Mutations in a minibinder designed against the transition state regulator Abh

Target, Abh from Bacillaceae (possibly a single domain): MKSTGILRKVDQLGRIVIPIELRRVLGIETTDALEIFVENDAVILKKYTPRMTCQVTGDVSSRNISLAGGNIVLSPEAAKDVLEQLREVVEGD

Starting binder, 93 residues: SEEEEEEEDEEDLEEEIMIRIMIAKSMGSEYAEEYVRLFKKALRHAKKKGKKAIARVILKFVIIALKRTKGKMSPREALRKMIKELEKALEEQ

In silico complex, binder last:
């Protein structure tokens, strides 16, 4: 971990300003989400890139399908398998 | 392997019951966060076992999500709704 030499105060609402130089280097834009991690006594802020990683195959693709309000991500191939399995349950009464 | 499969089925049943209890006591984003946490945990275990185990976990958790309809529709109706959602998502690919 490398010090930038930059200090910022936490305000009364718990907010901190990320220096503009850092935002530009890291590609952080207004409205971007940051993922917050804790490591030992440090808070780590990382630009959040939605993880379109299939939870079955591990494939990363913008083609992956999101279900259950975005909490489940499947490749189109895995989604077809899940769909087929669901149809079998419904039709196999 | 049969003993291992029975233990997994018992754990999955217990988790389903726990989630149903949480729905009765709490409604909203906390349930969604716990659902995702349990799903990610089950996926980590399934990844150690292989592709078939991953698919089974995904199917079980999709079924649990469908049951979150608060009992206003049958499990079969909830599965049909998910089938339609999957079909629509796959067609948009």
């Amino acid at each position: 971990m490398k010090s930038t030499g930059i200090l910022r105060k936490v305000d009364q609402l718990g907010r901190i300003v990320i220096p503009i130089e850092l935002r530009r280097v890291l590609g952080i834009e207004t409205t971007d989400a940051l993922e917050i991690f804790v490591e030992n006594d440090a808070v780590i802020l990382k630009k959040y890139t939605p993880r379109m990683t299939c939870q079955v195959t591990g494939d990363v693709s913008s083609r992956n399908i999101s279900l259950a309000g975005g909490n489940i991500v499947l490749s189109p191939e895995a989604a077809k398998d899940v769909l087929e399995q669901l149809r079998e349950v419904v039709e196999g009464d | 392997s049969e003993e291992e499969e029975e233990e997994e089925d018992e754990e999955d049943l217990e988790e389903e019951i726990m989630i149903r209890i949480m729905i009765a006591k709490s409604m909203g984003s906390e349930y969604a966060e716990e659902y995702v946490r349990l799903f990610k945990k089950a996926l980590r275990h399934a990844k150690k076992k292989g592709k078939k185990a991953i698919a089974r976990v995904i199917l079980k958790f999709v079924i649990i999500a469908l049951k979150r309809t608060k009992g206003k529709m049958s499990p079969r109706e909830a599965l049909r709704k998910m089938i339609k959602e999957l079909e629509k998502a796959l067609e948009e690919q």

The site centred on a target helix bearing Leu83, Leu86 and Val90, together with the strand residues Ile65, Leu67, Ile72 and Leu74. The binder met this largely nonpolar surface mainly through helix 4, supported by helices 2 and 3. Nothing was assayed; all structures and effects on binding were model predictions. Each design was compared with the parent sequence, the best obtained up to that point.

1. Q93E changed the binder's last residue, which touched target Arg63 and hydrogen-bonded to its backbone. The mutation was predicted to be deleterious. The complex could not be modelled with confidence, so the cause remained uncertain, although glutamate's side chain cannot donate a hydrogen bond as glutamine's can.

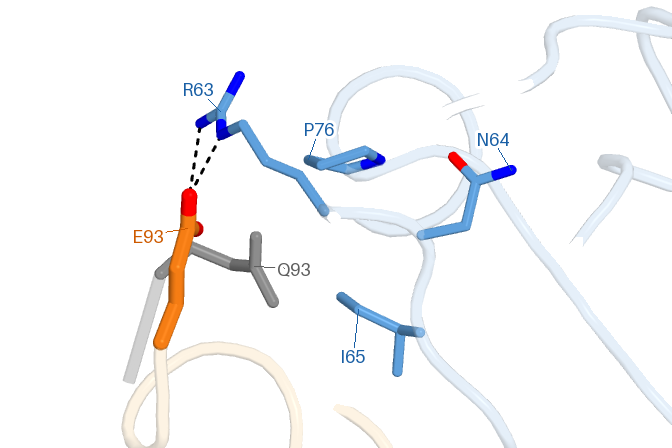
Q93E near target Arg63, Ile65 and Pro76, with the old side chain gray, the new one orange and target residues blue. Dashes in these pictures mark polar contacts in a single prediction; a bond that most other predictions lack is treated as absent in the text.

2. L79K, L86K and E87R altered helix 4, where Leu79 touched target Val90, Leu86 met target Leu67 and Leu83, and Glu87 formed a salt bridge with target Arg87. The predicted effect was strongly negative. No reliable binding arrangement emerged. Placing charges against nonpolar residues and opposing arginine with arginine could both have contributed.

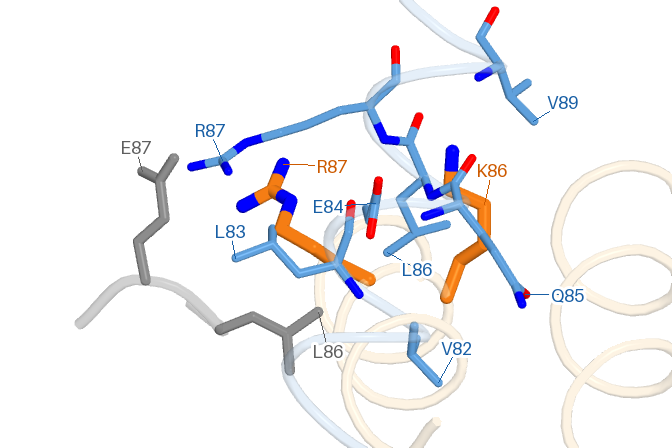
L86K and E87R, overlaid on the earlier pose, near target Leu83, Leu86 and Arg87.

3. K60L replaced a helix 3 lysine that had no stable target contact. It was predicted to strengthen binding greatly, and this design became the parent sequence. Leu60 only grazed target Gln55 and Asn71, but the binder shifted, and its Lys41 gained hydrogen bonds to the backbone of target Val89 and Gly92. The benefit was therefore probably indirect.

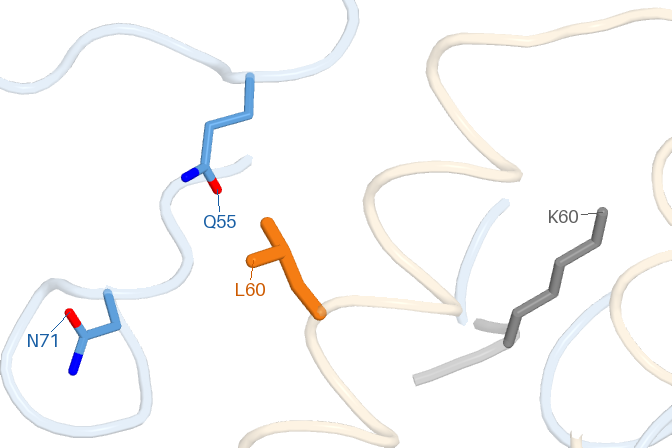
K60L near target Gln55 and Asn71, with the old binder overlaid on the new pose.

4. L86I, E87D and L90F were combined in helix 4. Leu86 lay against target Leu67 and Leu83, Glu87 against target Leu83 and Arg87, and Leu90 among target Ile65, Pro76, Ala79 and Lys80. The combination was predicted to be highly damaging. Ile86 and Phe90 kept the same partners, while the shorter Asp87 retained the salt bridge but no longer reached target Leu83. These modest differences did not explain so large a loss.

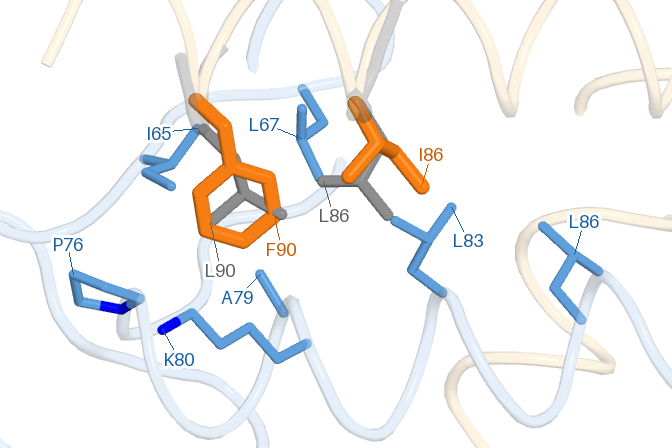
L90F and L86I near target Ile65, Leu67, Pro76 and Leu83.

5. L90F was next made alone, at the leucine seated among target Ile65, Pro76, Ala79 and Lys80. It was expected to reduce affinity, though less than the triple mutation. Phe90 lost contact with target Lys80, suggesting that a rigid ring fitted this recess less well than leucine.

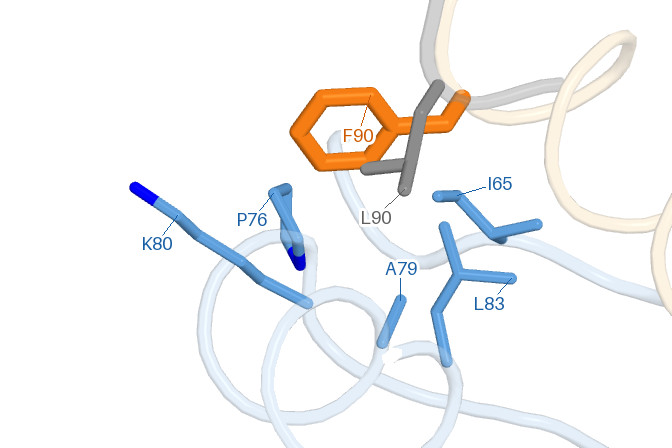
L90F near target Ile65, Pro76, Ala79 and Lys80.

6. H45Q removed a helix 2 histidine that rested on target Gln85, Glu88 and Val89 and hydrogen-bonded to Glu88. The model predicted much weaker binding. Gln45 touched only target Glu88, without the hydrogen bond. A flexible polar side chain apparently covered this face of the target helix poorly.

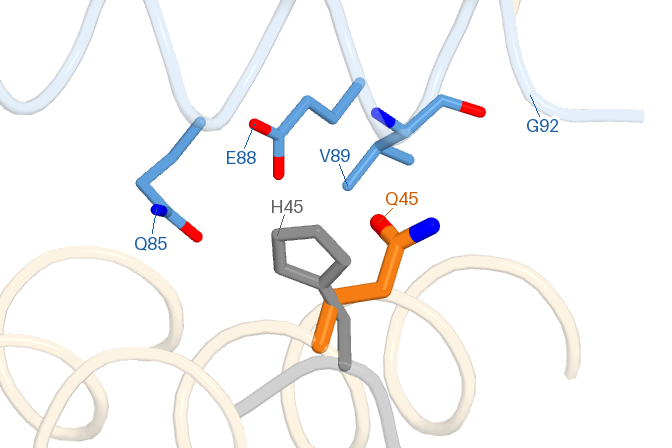
H45Q near target Gln85, Glu88 and Val89, with the old binder overlaid on the new pose.

7. H45I changed the same histidine, alongside E85K and A89K in helix 4. Glu85 had only brushed target Leu67, and Ala89 had brushed target Ile65 and Leu67. The set was predicted to be beneficial and was carried forward as the parent sequence. Ile45 preserved the packing on target Gln85, Glu88 and Val89, suggesting that coverage mattered more than histidine's hydrogen bond. Lys89 extended along target Ile65, Ser66 and Leu67 and hydrogen-bonded to the Ser66 backbone, while Lys85 remained peripheral. The gain could not be assigned to any one mutation.

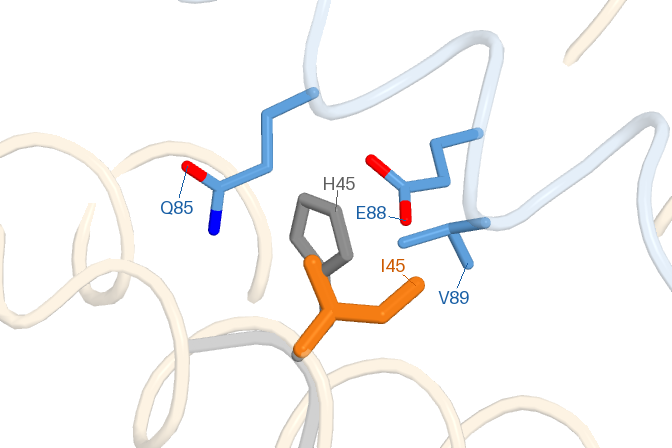
H45I near target Gln85, Glu88 and Val89.

8. L86I was made singly, replacing a leucine that now contacted target Leu67, Ala79 and Leu83. The predicted effect was negative. Ile86 no longer reached target Ala79, probably because isoleucine branches closer to the backbone and fills the space differently.

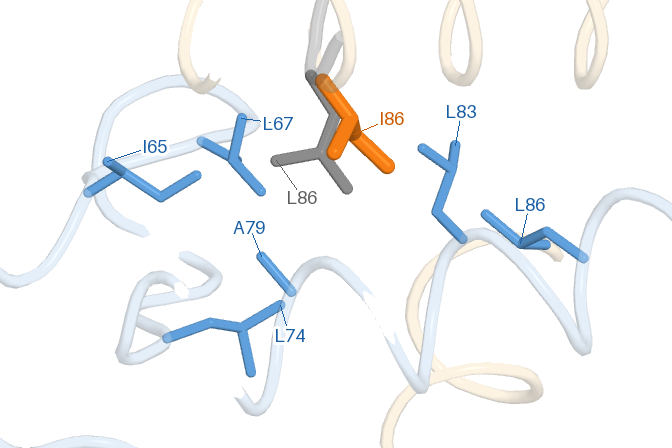
L86I near target Leu67, Ala79 and Leu83.

9. K52L, F61Y and K89A were introduced together. Lys52 had no stable target partner, Phe61 in helix 3 sat among target Leu67, Ile72, Val82 and Leu86, and Lys89 lay along the target strand at Ser66. The design was predicted to weaken binding. Leu52 stayed clear of the target, Tyr61 retained only target Ile72, and Ala89 only target Ile65. A hydroxyl in a nonpolar pocket and the lost backbone hydrogen bond were both plausible causes, which new salt bridges elsewhere did not offset.

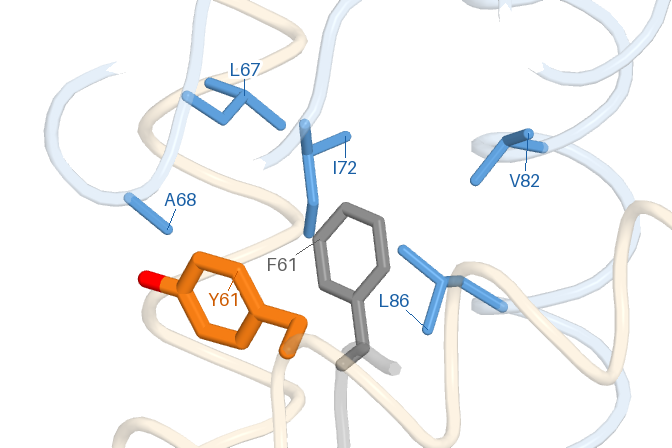
F61Y near target Leu67, Ile72, Val82 and Leu86.

10. V57A shortened a helix 3 residue that pressed against target Leu74 and Val82. A large reduction in affinity was expected. Ala57 made only marginal contact with these residues and target Val56, so removing the methyl groups probably left a gap in the hydrophobic interface.

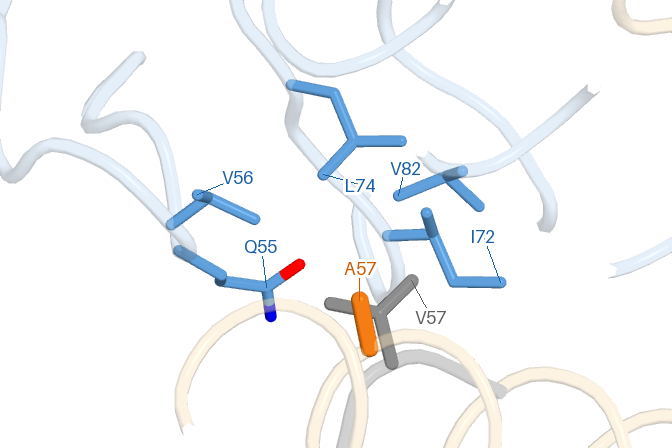
V57A near target Val56, Leu74 and Val82.

11. L60E, R76Q and K85R affected the margins of the site. Leu60 grazed target Gln55 and Asn71, Arg76 touched target Val90, and Lys85 brushed target Leu67. Together they were predicted to be deleterious. Local contacts changed little and offered no clear explanation, although Glu60 restored a charge where replacing lysine with leucine had been favorable.

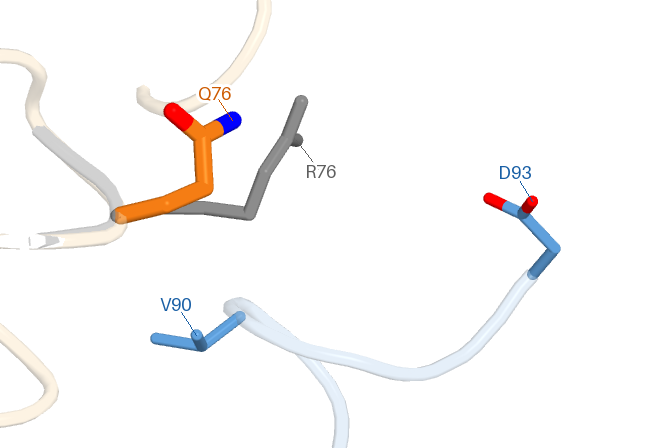
R76Q near target Val90 and Asp93.

12. I64M, E87R and K89F replaced residues that contacted, respectively, target Ala68 and Ile72, target Leu83 and Arg87, and the target strand from Ile65 to Leu67. The model predicted a damaging effect. Met64 exchanged target Ile72 for Asn71, and Phe89 reached target Pro76 and Ala79 but lost the backbone hydrogen bond. The binder's new Arg87 lay close to target Arg87, probably turning attraction into repulsion, though its share of the loss was not isolated.

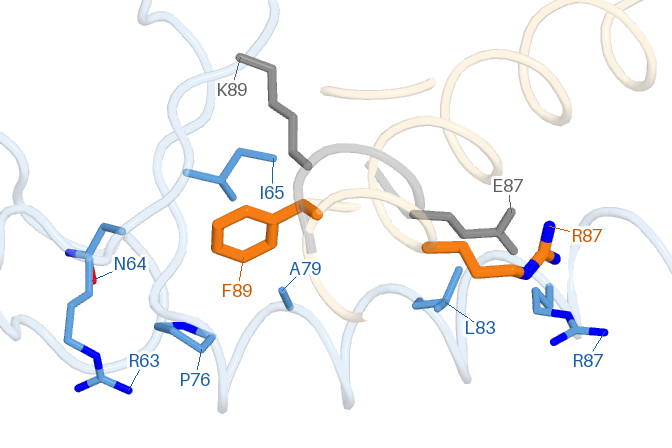
K89F and E87R near target Ile65, Pro76, Ala79 and Arg87.

13. I83M altered the helix 4 residue lodged against target Leu83, Leu86, Arg87 and Val90. It was predicted to be neutral, and the parent sequence was retained. Met83 kept all these partners, presumably because a flexible chain of similar volume could adapt to the same space.

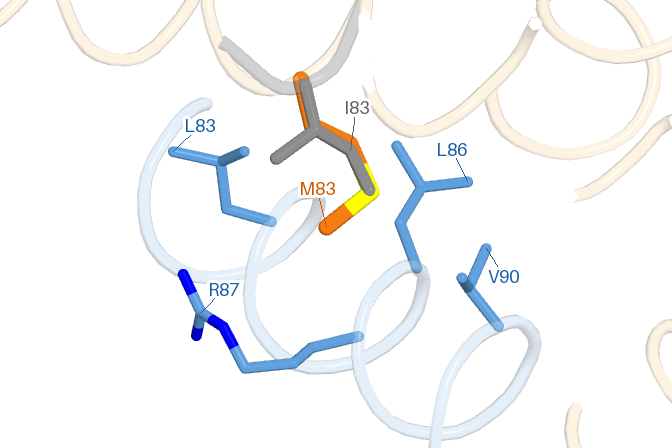
I83M near target Leu83, Leu86, Arg87 and Val90.

14. I83F placed an aromatic ring at that position, facing the same target residues. The predicted effect was strongly negative. Phe83 lost target Arg87, and binder Lys41, Arg68 and Lys89 also lost contacts, suggesting that the bulky ring disturbed the wider fit.

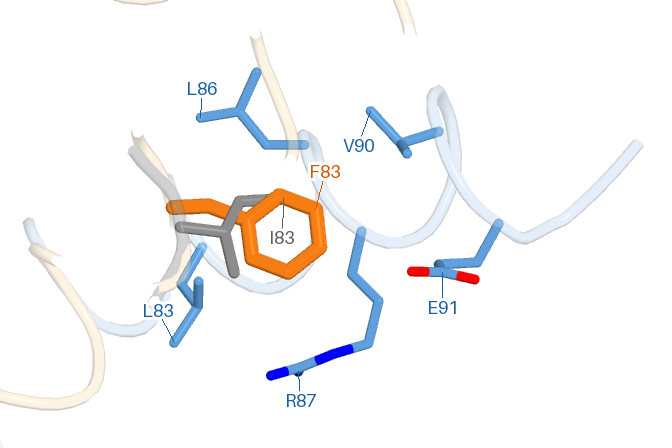
I83F near target Leu83, Leu86, Arg87 and Val90.

15. L38Y, I58W and R80H spanned helices 2, 3 and 4. Leu38 touched target Val89, Ile58 met target Gln85 and Leu86, and Arg80 lay on target Val90 while pairing with target Glu91. The design was predicted to weaken binding markedly. Tyr38 gained a hydrogen bond to target Asp93, but Trp58 lost target Gln85, His80 lost the salt bridge, and binder Lys41 lost backbone hydrogen bonds. Crowding by the larger rings and the missing charge pair may both have mattered.

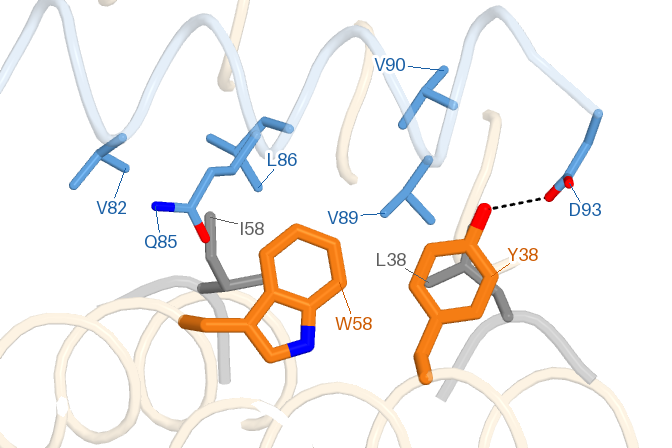
I58W and L38Y near target Gln85, Leu86, Val89 and Asp93.

16. I83V trimmed the isoleucine that contacted target Leu83, Leu86, Arg87 and Val90. It was expected to reduce affinity. Val83 reached only the two leucines and was probably too short to span the patch.

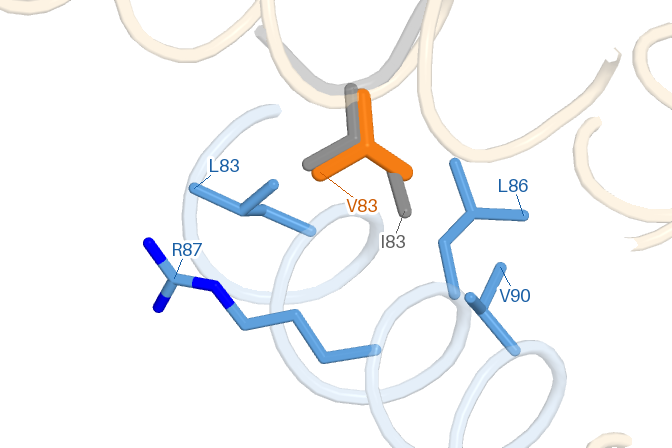
I83V near target Leu83, Leu86, Arg87 and Val90.

Design 7 was the best overall, carrying K60L, H45I, E85K and A89K. Its interface was modelled with confidence, and it was predicted to bind far more strongly than the starting binder.

Final sequence: SEEEEEEEDEEDLEEEIMIRIMIAKSMGSEYAEEYVRLFKKALRIAKKKGKKAIARVILLFVIIALKRTKGKMSPREALRKMIKKLEKKLEEQ

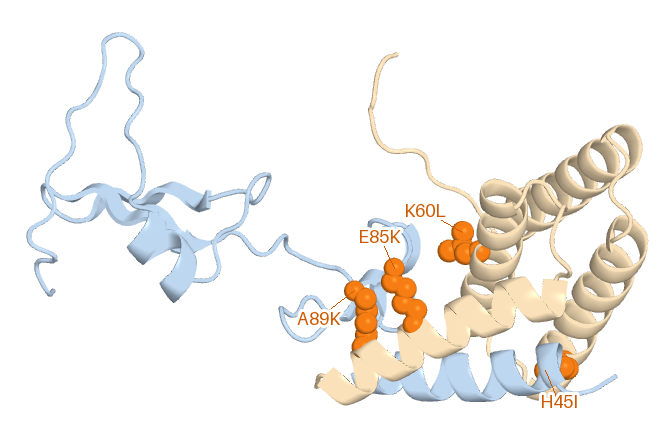
The final complex, with the target pale blue, the binder pale orange and side chains differing from the start shown as orange spheres.

The predictions favored a closely fitted hydrophobic core on the binder: valine at 57 against target Leu74 and Val82, isoleucine or methionine at 83 against the target helix, and leucine at 86 and 90 between that helix and the Ile65 to Leu67 strand. Position 45 appeared to need a side chain covering target Gln85, Glu88 and Val89. At the edge, leucine was preferred to lysine at 60, and glutamine to glutamate at 93.

Evidence from combined mutations, and thus less certain, supported binder Ile58 and Phe61 in the core, Lys89 bonding to the target Ser66 backbone, and Glu87 and Arg80 opposite target Arg87 and Glu91. The predictions disfavored smaller side chains at 57 and 83, phenylalanine at 83 and 90, and isoleucine at 86. They also argued, less directly, against polar groups in the core and a positive charge facing target Arg87.